Fitting a nanobody to an ArnR1-like winged helix-turn-helix domain

A binder that covers an oily patch bordered by charges must bury the nonpolar side chains without leaving the charged ones stripped of water and unpaired. This was the problem posed by the ArnR1-like winged helix-turn-helix domain-containing protein of a Candidatus Helarchaeota archaeon, where a largely hydrophobic helix face lay among acidic and basic residues. Every structure and verdict on binding below came from prediction, and none was measured.

Target sequence: MKGSIWNPTPLKNLILYALVRNKGVVLDAELLRLLQKDYSDLSESKLFQTLMQLEVPGLIHISRITKNKNRIELTRNGKELFKKMIK

Starting nanobody sequence: QVQLQESGGGLVQAGGSLRLSCAASGNTSNIKFMGWYRQAPGKERELVAGIFNSGSTIYADSVKGRFTISRDNAKNTVYLQMNSLKPEDTAVYYCAVVARRRGGFPYGNRYWGQGTQVTVSS

Predicted structure:
Amino acid sequence: MKGSIWNPTPLKNLILYALVRNKGVVLDAELLRLLQKDYSDLSESKLFQTLMQLEVPGLIHISRITKNKNRIELTRNGKELFKKMIK
Amino acid sequence: QVQLQESGGGLVQAGGSLRLSCAASGNTSNIKFMGWYRQAPGKERELVAGIFNSGSTIYADSVKGRFTISRDNAKNTVYLQMNSLKPEDTAVYYCAVVARRRGGFPYGNRYWGQGTQVTVSS
Repeated sequence: MKGSIWNPTPLKNLILYALVRNKGVVLDAELLRLLQKDYSDLSESKLFQTLMQLEVPGLIHISRITKNKNRIELTRNGKELFKKMIK
Repeated sequence: QVQLQESGGGLVQAGGSLRLSCAASGNTSNIKFMGWYRQAPGKERELVAGIFNSGSTIYADSVKGRFTISRDNAKNTVYLQMNSLKPEDTAVYYCAVVARRRGGFPYGNRYWGQGTQVTVSS
């Protein structure tokens, strides 16, 4: 079995896993906490870029609840993509 | 705050071409994505094509090979060249921009244009 420590799990996949495991919705602070457990080199620039790459095609939806609180939601299309990924 | 001005829509025969443009003005220094979405009657708005500030592009599968996104960085303007148009491409096309906001959760603000009609006749 070929494992590759130099090919870490893509941040996109970790975000999708976090959403699926949390009933499809997380708040921004909870997402950060979950990602920091599993992704040791998380930068704000990388996170922004990755969230944008997921929201632009409509796999997640990010909405502002208050000035400092955002809701991240897995969409129907995001759920379908995730199901294809695990088959 | 970002304002978007779209142009280039219209009526065209199947097989024809159109070029859409969208110029961004206002606070444009933090734009990280510019692109196009479309919405046909009775359907949800869907991504068509876009370009990230890195230069990387993204296309819907249904338009790959037919549509080309490009950007003029000096003018903060994005162009969508639409070739080999099909009746199924008929929709209102919306320019969209994502700009990174300062502070807080690392995500941005999304701005939308008013939309321009593209109609492809048989």

Residues were numbered sequentially along each chain, without an antibody numbering scheme. In the starting model, the nanobody's CDR3 lay against target F48 and L51 and reached the flanking E44 and E55, while CDR1, CDR2 and the framework covered target M52, V56 and P57. Each step made one or two replacements in the current lead, the best design so far, and was judged against it.

The first step combined F33Y in CDR1 with F105L in CDR3. F33 had rested on target V56, and F105 on target D28, L32, L51, N70 and I72. The variant was predicted to bind far worse. No reliable pose emerged, and either replacement could have been responsible.

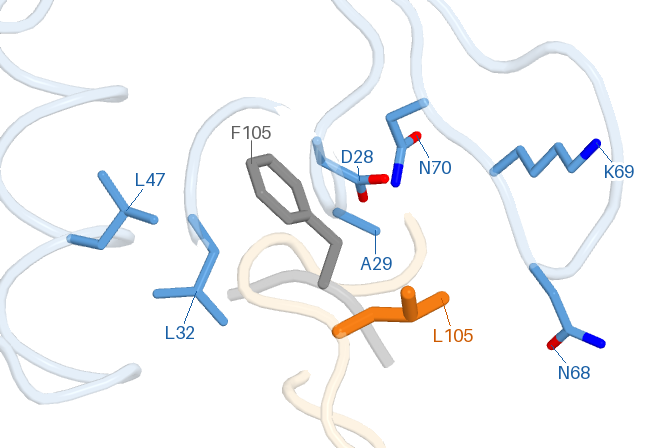
F105L is shown near target D28, L32 and N70, with the old side chain gray, the new one orange and target residues blue. These views use one predicted model apiece and draw its polar contacts as dashes; only those that persist from model to model count as bonds in the text.

The second step paired F33V with I58G in CDR2, residues that had lain against target V56 and P57, respectively. The calculation strongly disfavored the pair and could not place the nanobody with confidence. Both replacements removed nonpolar bulk, probably leaving this end of the site poorly covered.

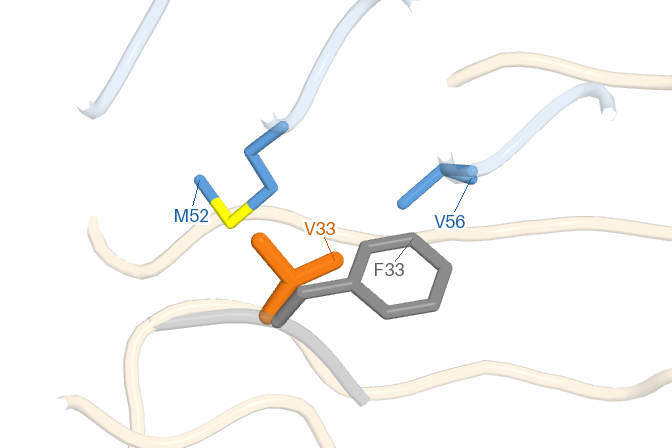
F33V is overlaid on the lead's pose beside target M52 and V56.

R100L and R110L came next, both in CDR3. R100 had formed a salt bridge with target E44 and touched F48, while R110 had paired with target E55. By the model, this design was much less likely to bind, and its pose was uncertain. Leucine cannot pair with a carboxylate, so the lost salt bridges were a plausible cause, although their shares could not be separated.

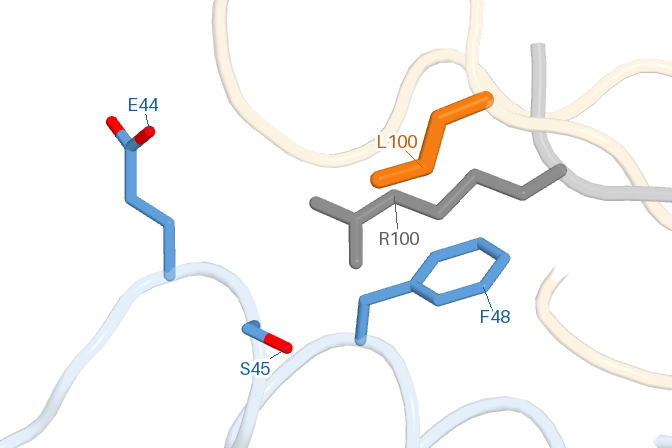
R100L appears with target E44, S45 and F48.

The fourth step made F105L alone, at the ring that had reached from target D28 to I72. The result was far inferior by the score, with no dependable pose. Leucine kept the hydrophobic character, which suggested that the size or flat shape of the ring mattered.

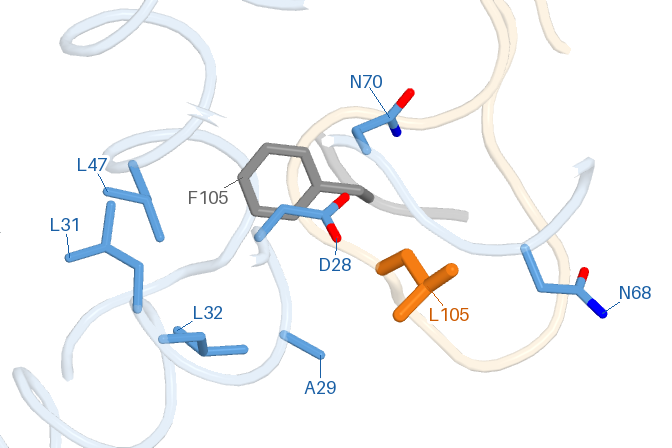
F105L is drawn among target D28, L32, L47 and N70.

F33Y by itself then added a hydroxyl to the ring resting on target V56. It was predicted to bind worse. The tyrosine touched target M52 as well as V56, and binder V98 reached target F48, but binder F52 lost target Q53. A hydroxyl may have been costly to accommodate against this nonpolar surface.

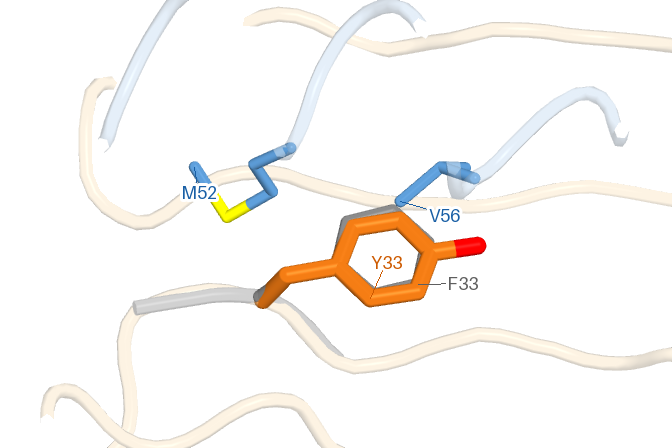
F33Y is seen beside target M52 and V56.

The sixth step introduced S54D in CDR2 and P106Y in CDR3. S54 had made no consistent target contact, whereas P106 had sat against target E44, L47 and F48. The calculation favored this design, which became the current lead. D54 only grazed target Q49 and Q53, Y106 brushed target D28, F48, K67 and N70, and F105 lost target N70 and I72. Such light contacts did not explain the gain, and neither replacement could be credited alone.

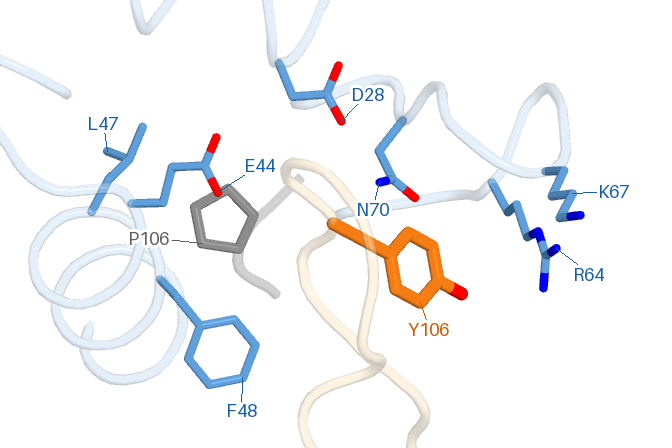
P106Y is shown with target D28, E44, F48, K67 and N70.

In the new lead, F105 lay against target D28 and E44, and F105Q exchanged it for a polar amide. The variant was less likely to bind, by the model. Q105 hydrogen-bonded to the backbone of target K67 and touched N68, but the pose shifted. Binder F33 and F52 gained target F48, F33 left target V56, and framework Y37 traded its hydrogen bond to the V56 backbone for one to target E55. As with leucine, the ring's absence seemed to unsettle the wider interface.

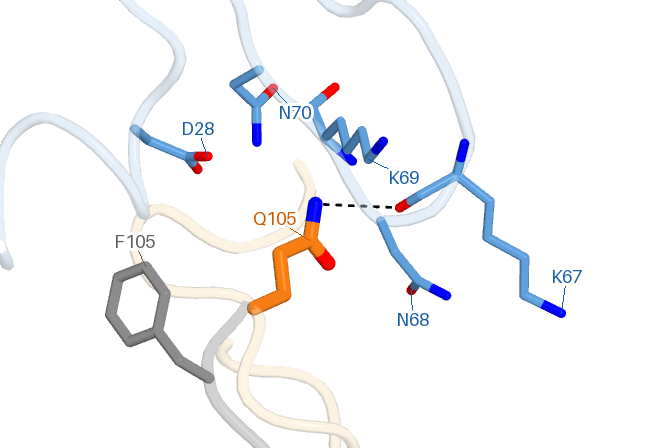
F105Q is drawn near target D28, K67 and N68, with the earlier nanobody laid onto the new pose.

The eighth step joined N53L in CDR2 to R110S. N53 had hydrogen-bonded to target Q49, and R110 had made its salt bridge with target E55. Predicted binding was much worse, and no trustworthy pose was found. Leucine could not form the hydrogen bond and serine lacked arginine's charge and reach, so either loss might have contributed.

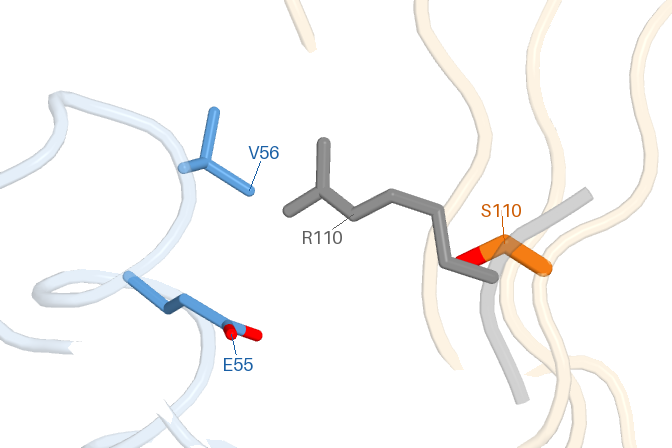
R110S appears next to target E55 and V56.

F33Y was then made in the lead carrying D54 and Y106, where F33 still rested on target V56. Here it was far inferior by the score. The tyrosine kept that contact, so the contacts did not account for the size of the drop, but the hydroxyl had now been disfavored in two backgrounds.

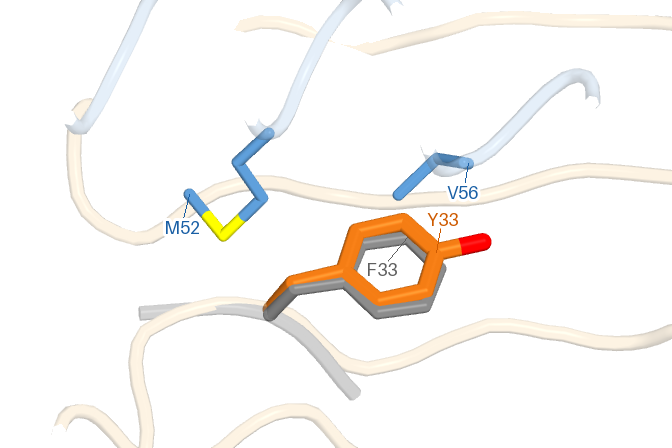
F33Y is viewed with target M52 and V56.

The tenth step swapped two CDR3 side chains through Y107R and R110Y. Y107 had nestled among target F48, L51, M52, E55 and I62 and hydrogen-bonded to E55, which was also R110's partner. The swap was heavily disfavored by the calculation and gave no convincing pose. It may have put a charge into a mostly nonpolar pocket while removing one from a salt bridge.

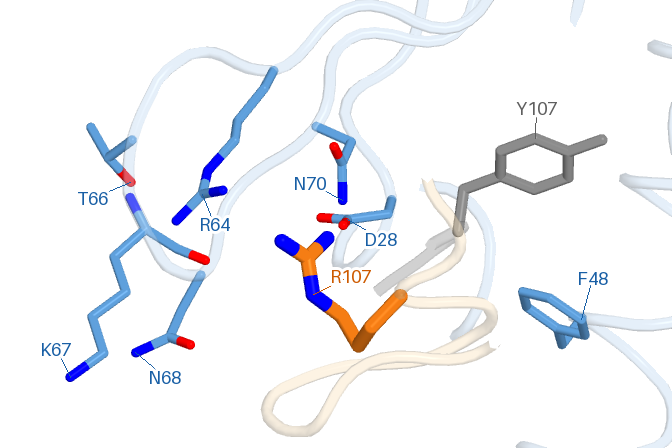
Y107R is overlaid on the lead's pose near target F48, R64 and N70.

G108V followed, at a CDR3 glycine that had only skimmed target F48. This design was more likely to bind, by the model, and took over as the current lead. V108 settled against F48, and its neighbors rearranged. Y106 gained target M52 and I62 and a backbone hydrogen bond to target N70, occupying the pocket that Y107 had held. Y107 left I62, and binder R101 no longer lay close to the like-charged target R64. Valine probably both added nonpolar contact and restricted the loop to a better-fitting shape.

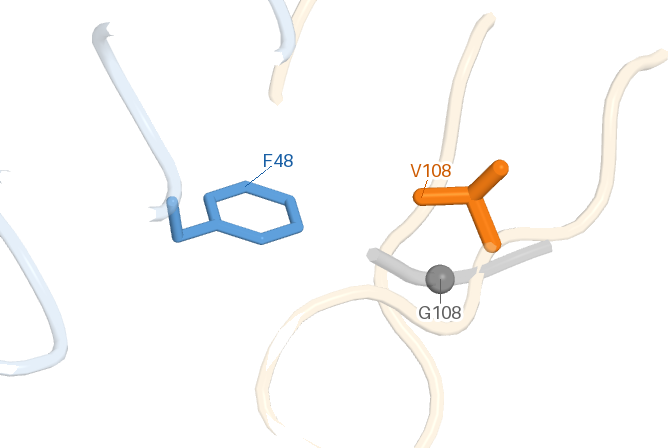
G108V is shown against target F48.

Y106 now touched target F48, L51, M52, E55 and I62, with hydrogen bonds to E55 and N70. The twelfth step, Y106S, removed its ring. The variant was predicted to bind far worse. Serine made only glancing contact with target D28, F48, L51 and N70, presumably leaving the pocket underfilled.

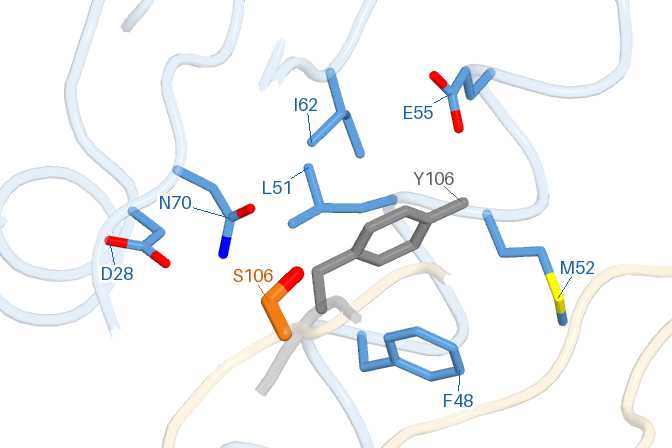
Y106S is drawn among target F48, L51, M52, E55 and I62.

Y106I put a branched aliphatic side chain in place of the same pocket-filling tyrosine. By the score it was greatly inferior. Isoleucine met target D28, F48, L51 and I62 but missed M52 and both hydrogen bonds, and binder K32 also lost target M52. Hydrophobicity without the ring's reach was apparently insufficient.

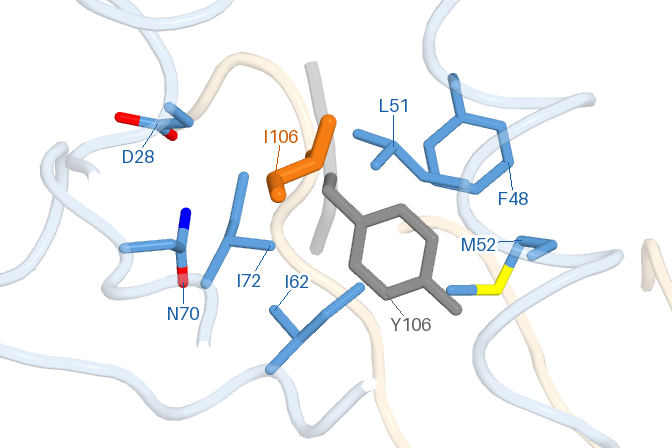
Y106I appears with target D28, F48, L51, M52 and I62.

The fourteenth step combined D54Y with Y106F. D54 had been at the fringe of target Q49 and Q53, and Y106's hydrogen bonds had included one to target E55. The pair was predicted to bind about as well as the current lead, which was retained. Y54 lay against Q49 and hydrogen-bonded to Q53. F106 kept the nonpolar contacts and the backbone bond to target N70 but lost E55, and binder K32 lost target M52. The ring seemed to matter more than its hydroxyl, although Y54 could have masked a cost.

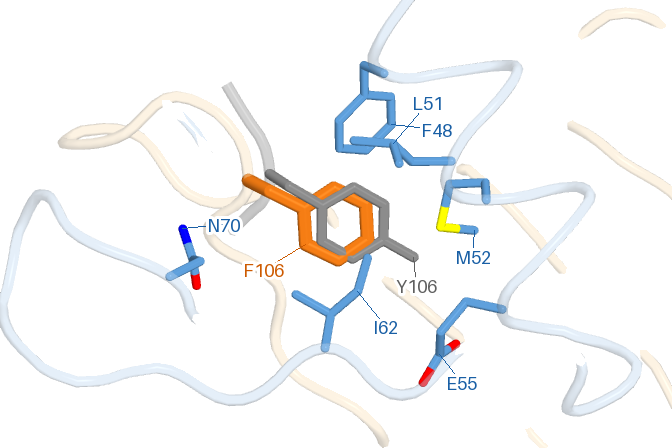
Y106F is seen among target F48, L51, M52, E55 and I62.

Y106P restored the original proline where tyrosine had spanned target F48 to I62. The model rated it far less likely to bind and offered no secure pose. Proline had been tolerated beside G108, when Y107 filled the pocket, so the loop containing V108 had probably come to depend on a ring at 106.

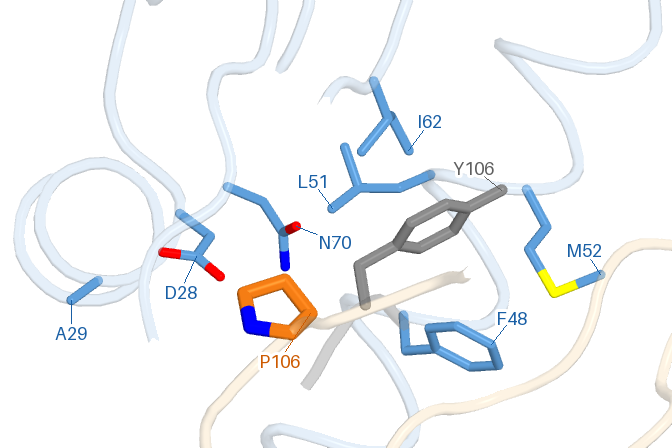
Y106P is shown near target F48, L51, M52 and N70.

R100F replaced the arginine that had paired with target E44 and leaned on F48. The calculation disfavored it by a wide margin. F100 touched target F48 and M52, but the salt bridge was gone. Binder F105 moved from target L47 to F48, Y106 from target L51 to E44, and K32 lost target F48. Extra nonpolar contact apparently could not replace the charge pair, consistent with the earlier variant containing R100L.

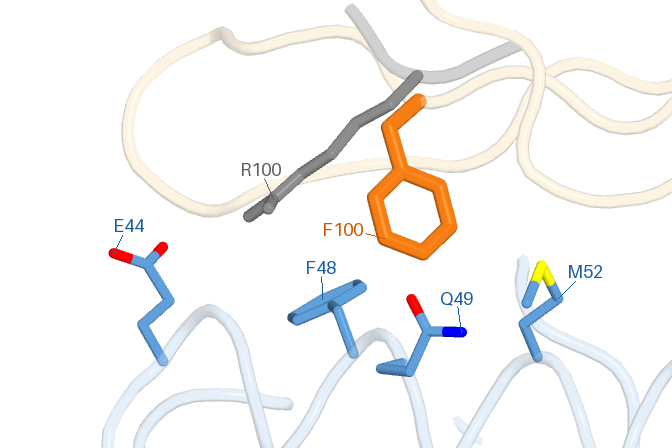
R100F is drawn with target E44, F48 and M52.

The best design overall was the lead from the eleventh step, carrying S54D, P106Y and G108V. It was predicted to bind far better than the starting nanobody, and its interface was modelled with confidence.

Final nanobody sequence: QVQLQESGGGLVQAGGSLRLSCAASGNTSNIKFMGWYRQAPGKERELVAGIFNDGSTIYADSVKGRFTISRDNAKNTVYLQMNSLKPEDTAVYYCAVVARRRGGFYYVNRYWGQGTQVTVSS

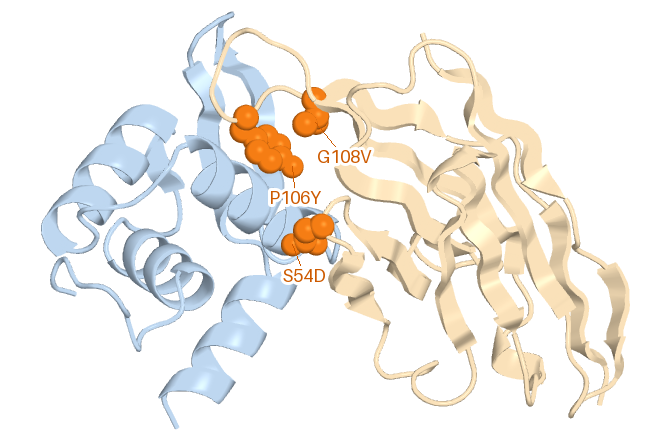
The whole final complex shows the target in pale blue, the nanobody in pale orange and the side chains that differ from the start as orange spheres.

The predictions favored a binder that filled the pocket among target F48, L51, M52 and I62 with an aromatic ring, finally supplied by Y106, with V108 against F48 and Y107 hydrogen-bonded to target R64. They favored phenylalanine at binder 105, beside target D28, E44, L47 and L51, and at binder 33, on target V56. Binder F52, I58 and framework L47 completed the nonpolar cover around target V56 and P57, while binder Y37 bonded to the V56 backbone. Arginines at binder 100 and 110 suited target E44 and E55, although R110 was only ever changed alongside another residue. The changes to avoid, by the model, were a hydroxyl at 33, a non-aromatic side chain at 105 or, with V108 present, at 106, and the loss of either flanking salt bridge.